Researcher: The target is ribosome hibernation promoting factor: MQLNITGNNVEITEALREFVTAKFAKLEQYFDRINQVYVVLKVEKVTHTSDATLHVNGGEIHASAEGQDMYAAIDGLIDKLARQLTKHKDKLKQH

The starting design is a 69-residue minibinder: PRYRYKFRVTYRRPGDEESPYDYSNEIMTERQARRKLRNIERFFRRHARRLFGEDDGELRFEYEREDDQ

In silico complex, binder last:
């Protein structure tokens, strides 16, 4: 899995990078075939936004989330991605 | 040889200030840096409407070698 993290108005510290990396590594434990991940983190005033695009076998999965801090926004993003990955996996198994 | 590289994407609408998107620094070869920049460019151009909205903004992509500490 290749993980690309960028930020607008937010410094990608080692702590933040490690947090994001650990969250996506956990997703990969349950959902194999995540090839590349593009994460875009934004801060505008007090709104923290996280956006991710995942290149997986059979397509792309996208989610975004907002929070009052970046860690909350990332946690919400991971929850949405987990649900979409489950739907994607189930769709492949229907046949 | 491997060096520390920084990557930057800049988005600018006419009349607006630049909106920079910086990637964290990583140690890699220059060949790897060029490949990463190419992948970043493809991602931003493909998803520009979702990331920035539909307008006439310009995207610029660059990488820069940083000095070792």
């Amino acid at each position: 899995m290749q993980l690309n993290i960028t930020g607008n108005n937010v410094e990608i510290t080692e702590a933040l990078r490690e947090f994001v990396t650990a969250k996506f590594a956990k997703l990969e434990q349950y959902f194999d075939r995540i090839n590349q991940v593009y994460v875009v983190l934004k801060v505008e005033k007090v709104t923290h936004t996280s956006d991710a695009t995942l290149h997986v076998n059979g397509g792309e999965i996208h989610a975004s989330a907002e929070g009052q801090d970046m860690y909350a926004a990332i946690d919400g993003l991971i929850d949405k991605l987990a649900r979409q990955l489950t739907k994607h996996k189930d769709k492949l198994k229907q046949h | 040889p491997r060096y520390r590289y920084k990557f930057r994407v800049t988005y600018r609408r006419p009349g607006d200030e630049e909106s920079p998107y910086d990637y964290s620094n990583e140690i890699m070869t220059e060949r790897q840096a060029r490949r990463k920049l190419r992948n970043i460019e493809r991602f931003f151009r493909r998803h520009a409407r979702r990331l920035f909205g539909e307008d006439d903004g310009e995207l610029r992509f660059e990488y820069e070698r940083e000095d070792d500490q």

Where do they meet?

Modeller: Mostly on the target's strands. Binder residues 20 to 23, a strand running into a loop, lie along target Ile5 to Asn8. A binder helix sets Phe43, Arg46, Arg50 and Leu51 against target Tyr38, Val40, Asp51, Thr53, Glu60 and His62. Every structure and binding effect here is computed rather than measured.

Researcher: The first trial changes tyrosine 23 to histidine and arginine 50 to serine. Tyr23 rests on target Ile5 and Thr6; Arg50 forms a salt bridge with target Asp51 and hydrogen bonds with Thr53 and His62. I only have budget for improved binding. Does this qualify?

Modeller: It doesn't; predicted binding falls sharply, and no reliable pose emerges. Losing Arg50's polar network may contribute, but the two replacements cannot be separated.

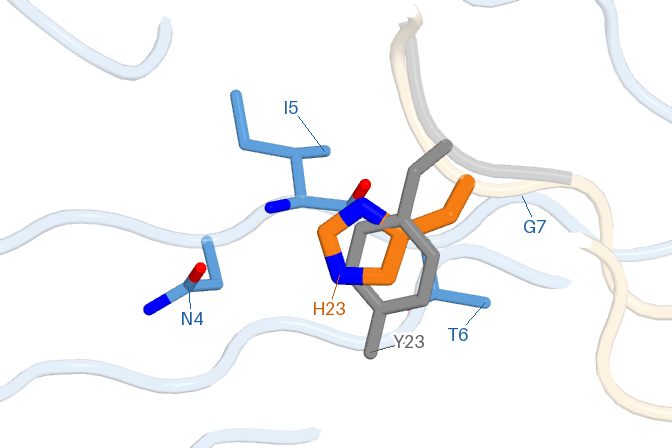
Tyrosine 23 to histidine near target Ile5 and Thr6, with the old side chain gray, the new one orange and target residues blue. These views use one predicted model apiece and draw its polar contacts as dashes; the text goes by what most predictions agree on, which may be fewer bonds.

Researcher: Binder Phe43 sits against target Tyr38, Val40 and Thr53. Does phenylalanine 43 to tyrosine hurt binding?

Modeller: No, predicted binding is essentially unchanged, so the start remains the incumbent, our best so far. Tyrosine touches the same residues, suggesting that the ring does the work.

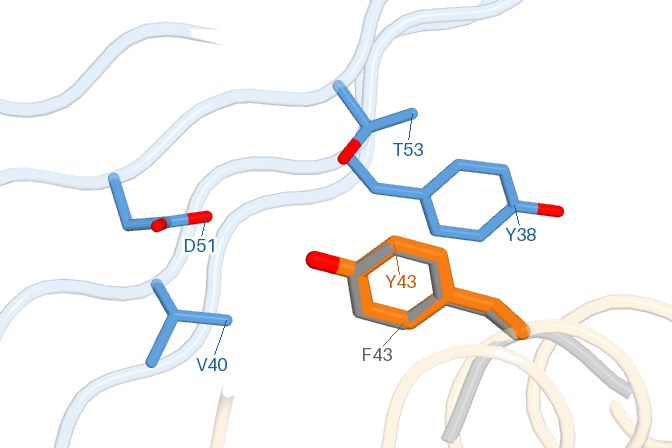
Phenylalanine 43 to tyrosine beside target Tyr38, Val40 and Thr53.

Researcher: Binder Ser19 grazes target Asn8. With serine 19 to glutamate, would the complex be more or less stable?

Modeller: More stable, as modelled, and this becomes the incumbent. Glu19 also just brushes Asn8, while binder Tyr21 gains contact with target Thr6 and Gly7, so the benefit may be indirect.

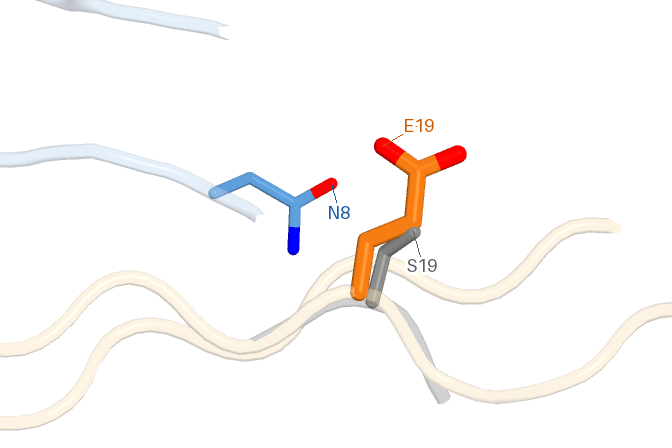
Serine 19 to glutamate near target Asn8.

Researcher: Next come aspartate 16 to glycine and arginine 46 to alanine. Asp16, in the strand, has no lasting target contact; Arg46 forms a salt bridge with target Glu60. Is the pair likely to be harmful?

Modeller: No, it is predicted to be beneficial, and both replacements carry forward. Neither new residue keeps contact with the target, so the contacts don't explain the gain, and neither earns the credit alone.

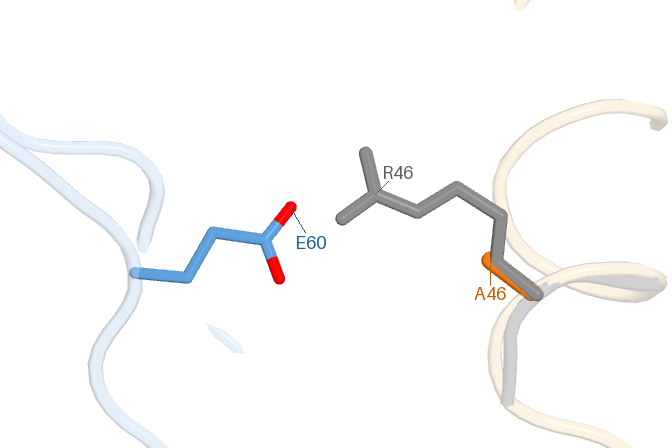
Arginine 46 to alanine near target Glu60.

Researcher: True or false: phenylalanine 43 to histidine, over target Tyr38, Val40 and Thr53, would outperform the incumbent.

Modeller: False, it is expected to underperform. His43 keeps Tyr38 and Thr53 but loses Val40, although binder His47 gains contact with Thr53. A smaller, more polar ring probably covers this largely hydrophobic patch less well.

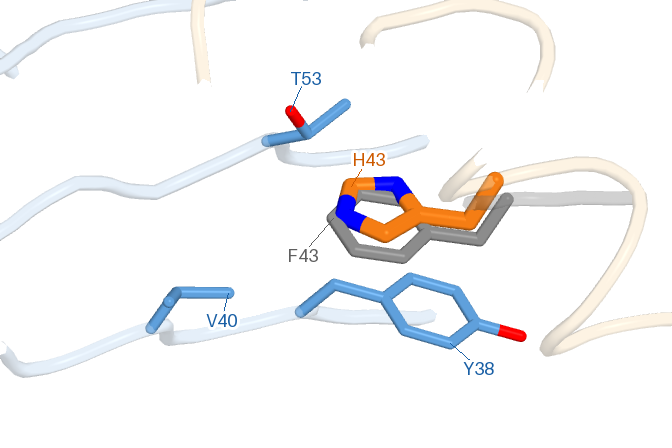
Phenylalanine 43 to histidine beside target Tyr38, Val40 and Thr53.

Researcher: Take tyrosine 21 to aspartate with histidine 47 to arginine. Tyr21 touches target Thr6, Gly7, Asn8, Val40 and Lys42; His47, in the helix, skims target Thr53 and Glu60. Does this earn a place in my budget?

Modeller: It doesn't; computed binding drops steeply, with no dependable placement of the binder. Trading a well-packed ring for a short acid is a plausible cause, though Arg47 could contribute.

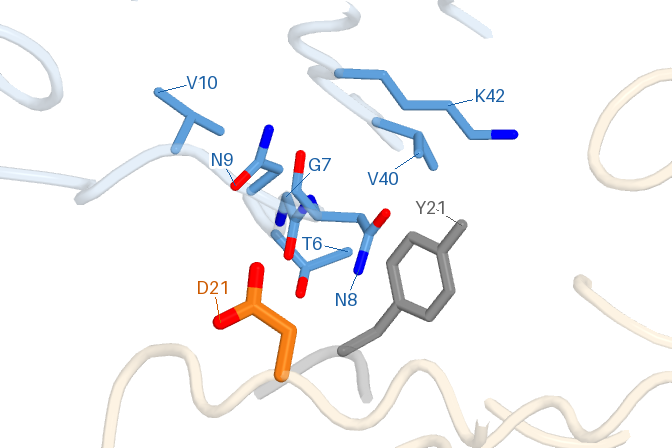
Tyrosine 21 to aspartate, overlaid on the earlier design's pose, near target Asn8, Val40 and Lys42.

Researcher: Does phenylalanine 43 to glutamate hurt, given the ring's contacts with target Tyr38, Val40 and Thr53?

Modeller: Yes, it badly hurts predicted binding, and the pose becomes uncertain. Burying a charge on that patch is probably costly.

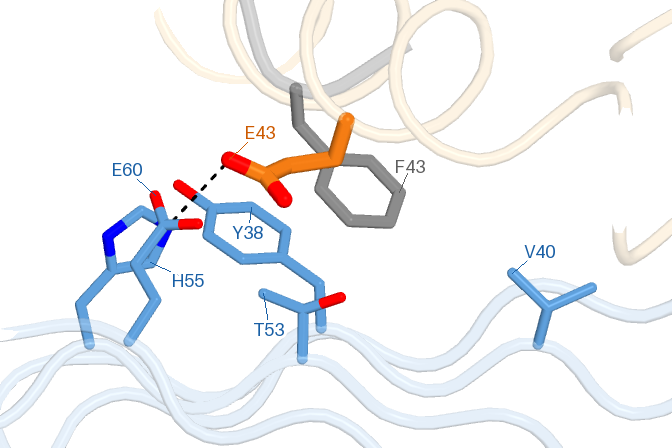
Phenylalanine 43 to glutamate with target Tyr38, Val40, Thr53 and Glu60.

Researcher: Binder Leu51 leans on target Val40, and its backbone hydrogen-bonds to target Lys42. Would leucine 51 to glutamine make the complex more or less stable?

Modeller: Less stable, by prediction. Gln51 gives up both contacts and hydrogen-bonds to target Asp51. Binder Glu19 and His47 gain contacts, but these apparently cannot replace leucine's hydrophobic fit.

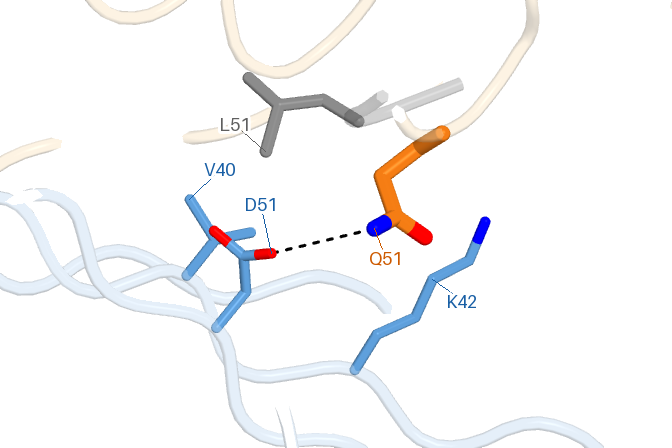
Leucine 51 to glutamine among target Val40, Lys42 and Asp51.

Researcher: In the incumbent's loop, Tyr23 lies against target Asn4, Ile5 and Thr6. Is tyrosine 23 to asparagine likely to be harmful?

Modeller: Yes, the prediction is that it harms binding. Asn23 hydrogen-bonds to Thr6, but the ring's packing disappears, as does binder Asp22's backbone hydrogen bond to Thr6. The new bond seems insufficient compensation.

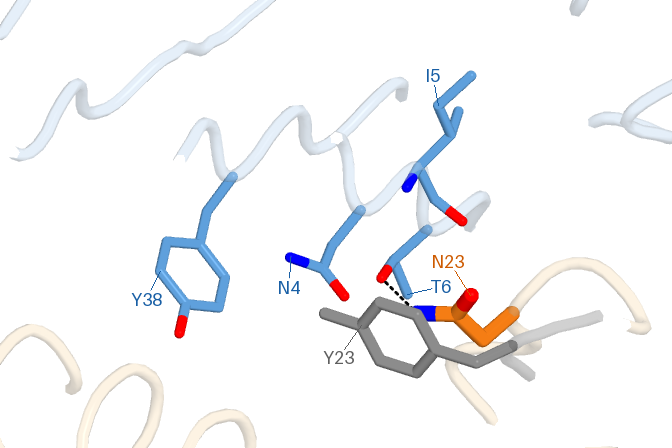
Tyrosine 23 to asparagine beside target Asn4, Ile5 and Thr6.

Researcher: True or false: tyrosine 23 to threonine, replacing that same ring on target Asn4, Ile5 and Thr6, would outperform the incumbent.

Modeller: True, by a wide predicted margin, and it becomes the incumbent. Thr23 only brushes target Ile5, Thr6 and Ile12. Binder Asp22 exchanges its Thr6 bond for backbone pairing with target Gly7, a pairing the start also has. Binder Glu19 gains a salt bridge to target Lys42, while Tyr21 leaves Thr6 and Lys42. Threonine is beta-branched and favors extended backbones, so it may settle the neighboring strand in a way asparagine cannot.

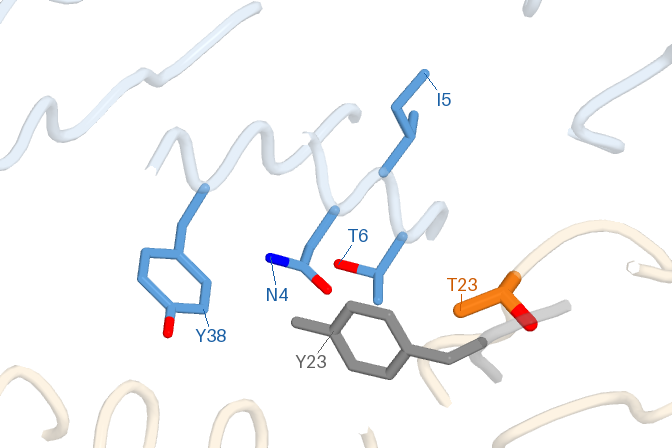
Tyrosine 23 to threonine beside target Asn4, Ile5 and Thr6.

Researcher: Now asparagine 39 to tryptophan with phenylalanine 43 to valine, both in the helix. Asn39 grazes target Gln36 and Tyr38; Phe43 covers target Tyr38, Val40 and Thr53. Does the pair qualify for my budget?

Modeller: It doesn't; modelled binding goes far down. Trp39 lies against target Gln36, Tyr38 and His55, but Val43 reaches only Tyr38. Valine may be too short for the patch, although this trial isolates neither replacement.

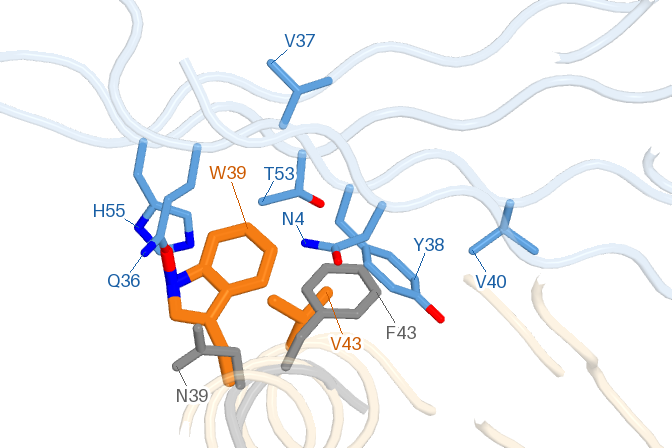
Asparagine 39 to tryptophan and phenylalanine 43 to valine near target Gln36, Tyr38, Val40 and His55.

Researcher: Binder Arg50 still engages target Asp51, Thr53 and His62. Does arginine 50 to tyrosine hurt?

Modeller: Yes, it hurts computed binding. Tyr50 touches and hydrogen-bonds to Asp51, but loses the salt bridge and the other partners. Arginine's positive charge and multiple hydrogen-bond donors probably suit this polar cluster better.

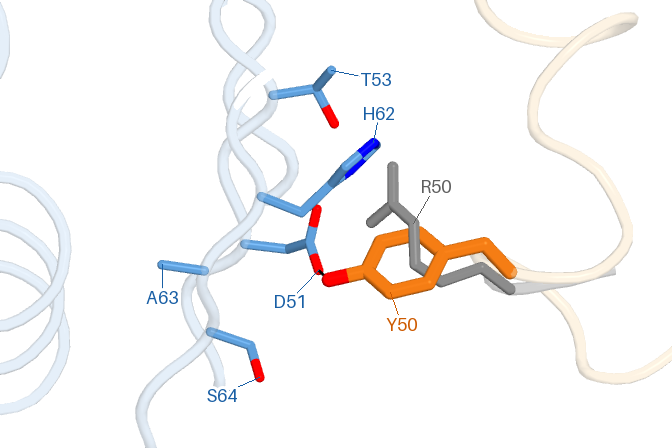
Arginine 50 to tyrosine among target Asp51, Thr53 and His62.

Researcher: Binder Tyr21 now rests on target Asn8 and Val40, and Ser24, in the binder's loop, on target Ile12. With tyrosine 21 to aspartate and serine 24 to phenylalanine, is the complex more or less stable?

Modeller: Much less stable in the prediction, with no trustworthy pose. Both trials containing Asp21 fare very poorly, which casts suspicion on it, but each includes another replacement.

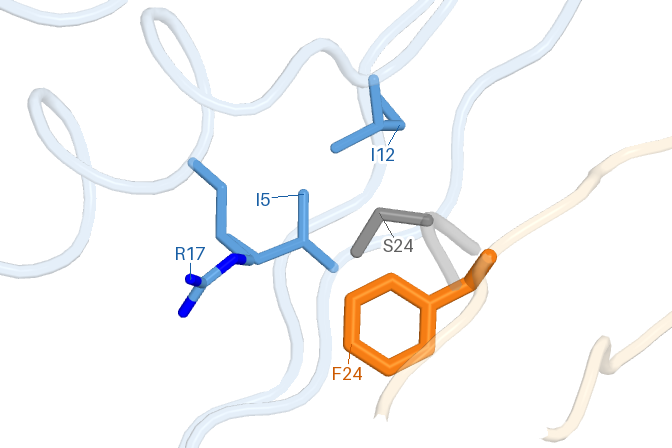
Serine 24 to phenylalanine, overlaid on the earlier design's pose, near target Ile5, Ile12 and Arg17.

Researcher: Is serine 24 to glutamine alone, at that contact with target Ile12, likely to be harmful?

Modeller: Yes, it is expected to be very harmful. Gln24 keeps Ile12 and adds target Arg17, so lost contacts don't explain it. Perhaps the loop needs a small residue to sit comfortably.

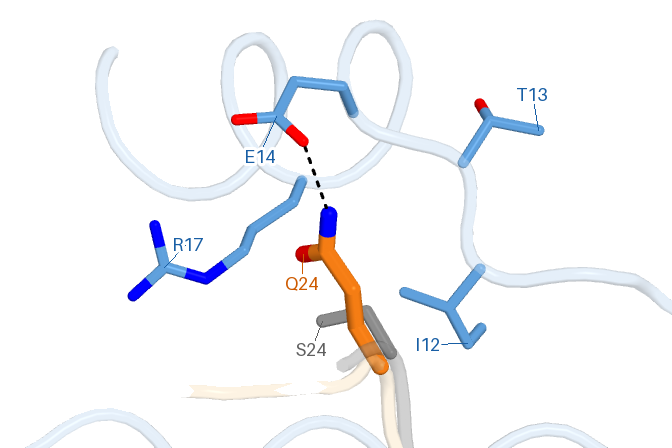
Serine 24 to glutamine beside target Ile12 and Arg17.

Researcher: Binder Thr23 lightly touches target Ile5, Thr6 and Ile12. True or false: threonine 23 to tryptophan would outperform the incumbent.

Modeller: False, it is predicted to fall far behind. Trp23 spreads over target Asn4, Ile5, Thr6 and Tyr38. However, binder Asp22 trades its Gly7 pairing for the Thr6 bond, binder Ser24 leaves Ile12, and binder Phe44 loses a contact with Thr6. The bulky ring probably gains its packing by displacing its neighbors.

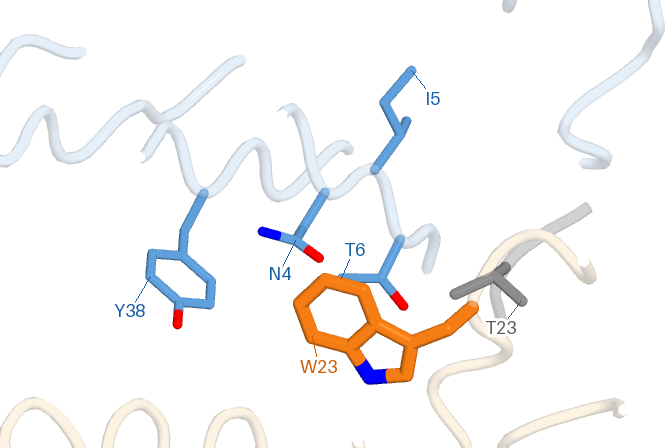
Threonine 23 to tryptophan beside target Asn4, Ile5, Thr6 and Tyr38.

Researcher: Binder Glu19 has its salt bridge to target Lys42. Does glutamate 19 to arginine qualify as an improvement?

Modeller: It doesn't; predicted binding goes down. The bridge is gone, and Arg19 merely skims target Asn8. A positive side chain is probably a poor neighbor for Lys42.

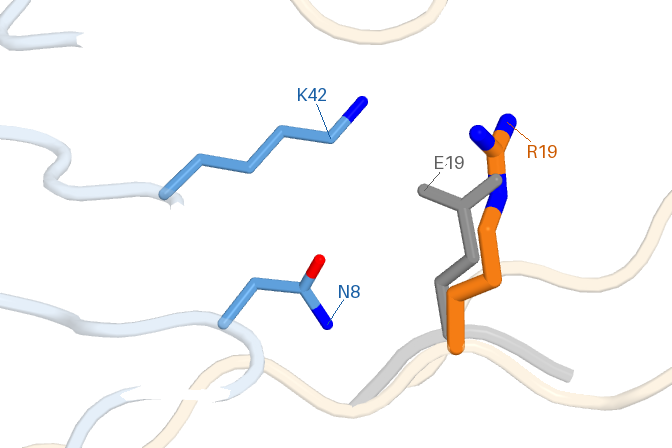
Glutamate 19 to arginine near target Asn8 and Lys42.

Researcher: Does tyrosine 21 to serine hurt, where the ring meets target Asn8 and Val40?

Modeller: Yes, modelled binding suffers greatly. Ser21 pairs its backbone with target Gly7, but the ring's packing is lost, along with binder Pro20's backbone hydrogen bond to Asn8 and the Glu19 salt bridge. This single replacement suggests that the ring anchors the surrounding strand.

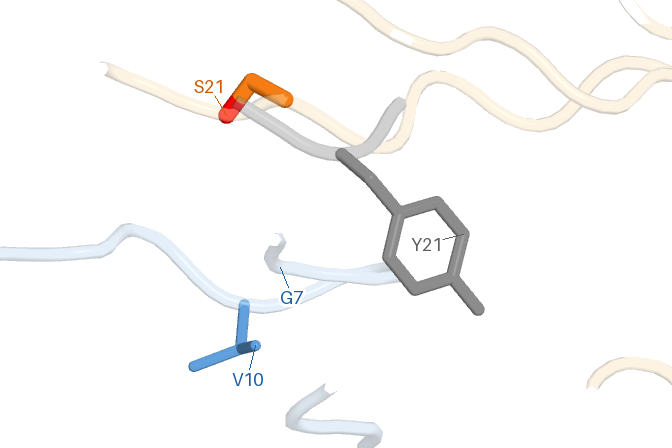
Tyrosine 21 to serine, with the old binder overlaid on the new pose, near target Gly7 and Val10.

Researcher: Which design ranks highest overall?

Modeller: The one combining aspartate 16 to glycine, serine 19 to glutamate, tyrosine 23 to threonine and arginine 46 to alanine. It is predicted to bind far better than the start, with a confidently modelled interface.

Its sequence is: PRYRYKFRVTYRRPGGEEEPYDTSNEIMTERQARRKLRNIERFFRAHARRLFGEDDGELRFEYEREDDQ

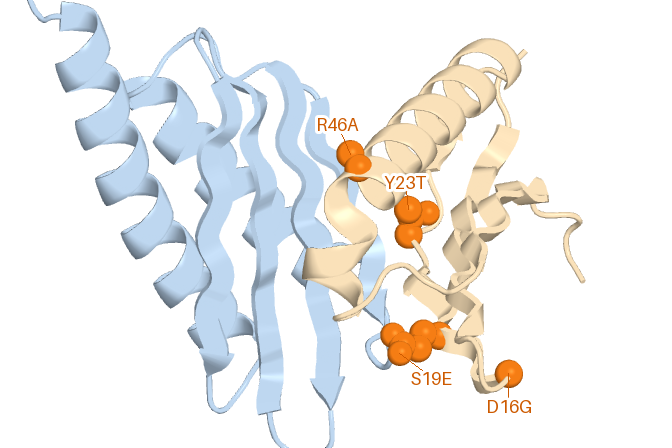
The final complex, with the target pale blue, the binder pale orange and side chains that differ from the start as orange spheres.

Researcher: What does this target want from a binder?

Modeller: Along the binder's strand and loop, the predictions favor backbone hydrogen bonds from Pro20 and Asp22 to target Asn8 and Gly7, an aromatic Tyr21 on target Asn8 and Val40, and an acid at 19 facing target Lys42. They prefer compact, branched threonine at 23 and small serine at 24, beside target Ile12.

On the binder's helix, they favor phenylalanine or tyrosine at 43 over target Tyr38, Val40 and Thr53, hydrophobic Leu51 on Val40, and Arg50 engaging target Asp51, Thr53 and His62. Binder Phe44 touches target Thr6 but is never varied, and the salt bridge to target Glu60 appears dispensable.

They disfavor small or polar substitutes for the rings at binder positions 21 and 43, glutamine at 51, positive charge at 19, loss of arginine at 50, asparagine at 23, and bulk at 23 or 24, where extra contact can accompany much weaker predicted binding.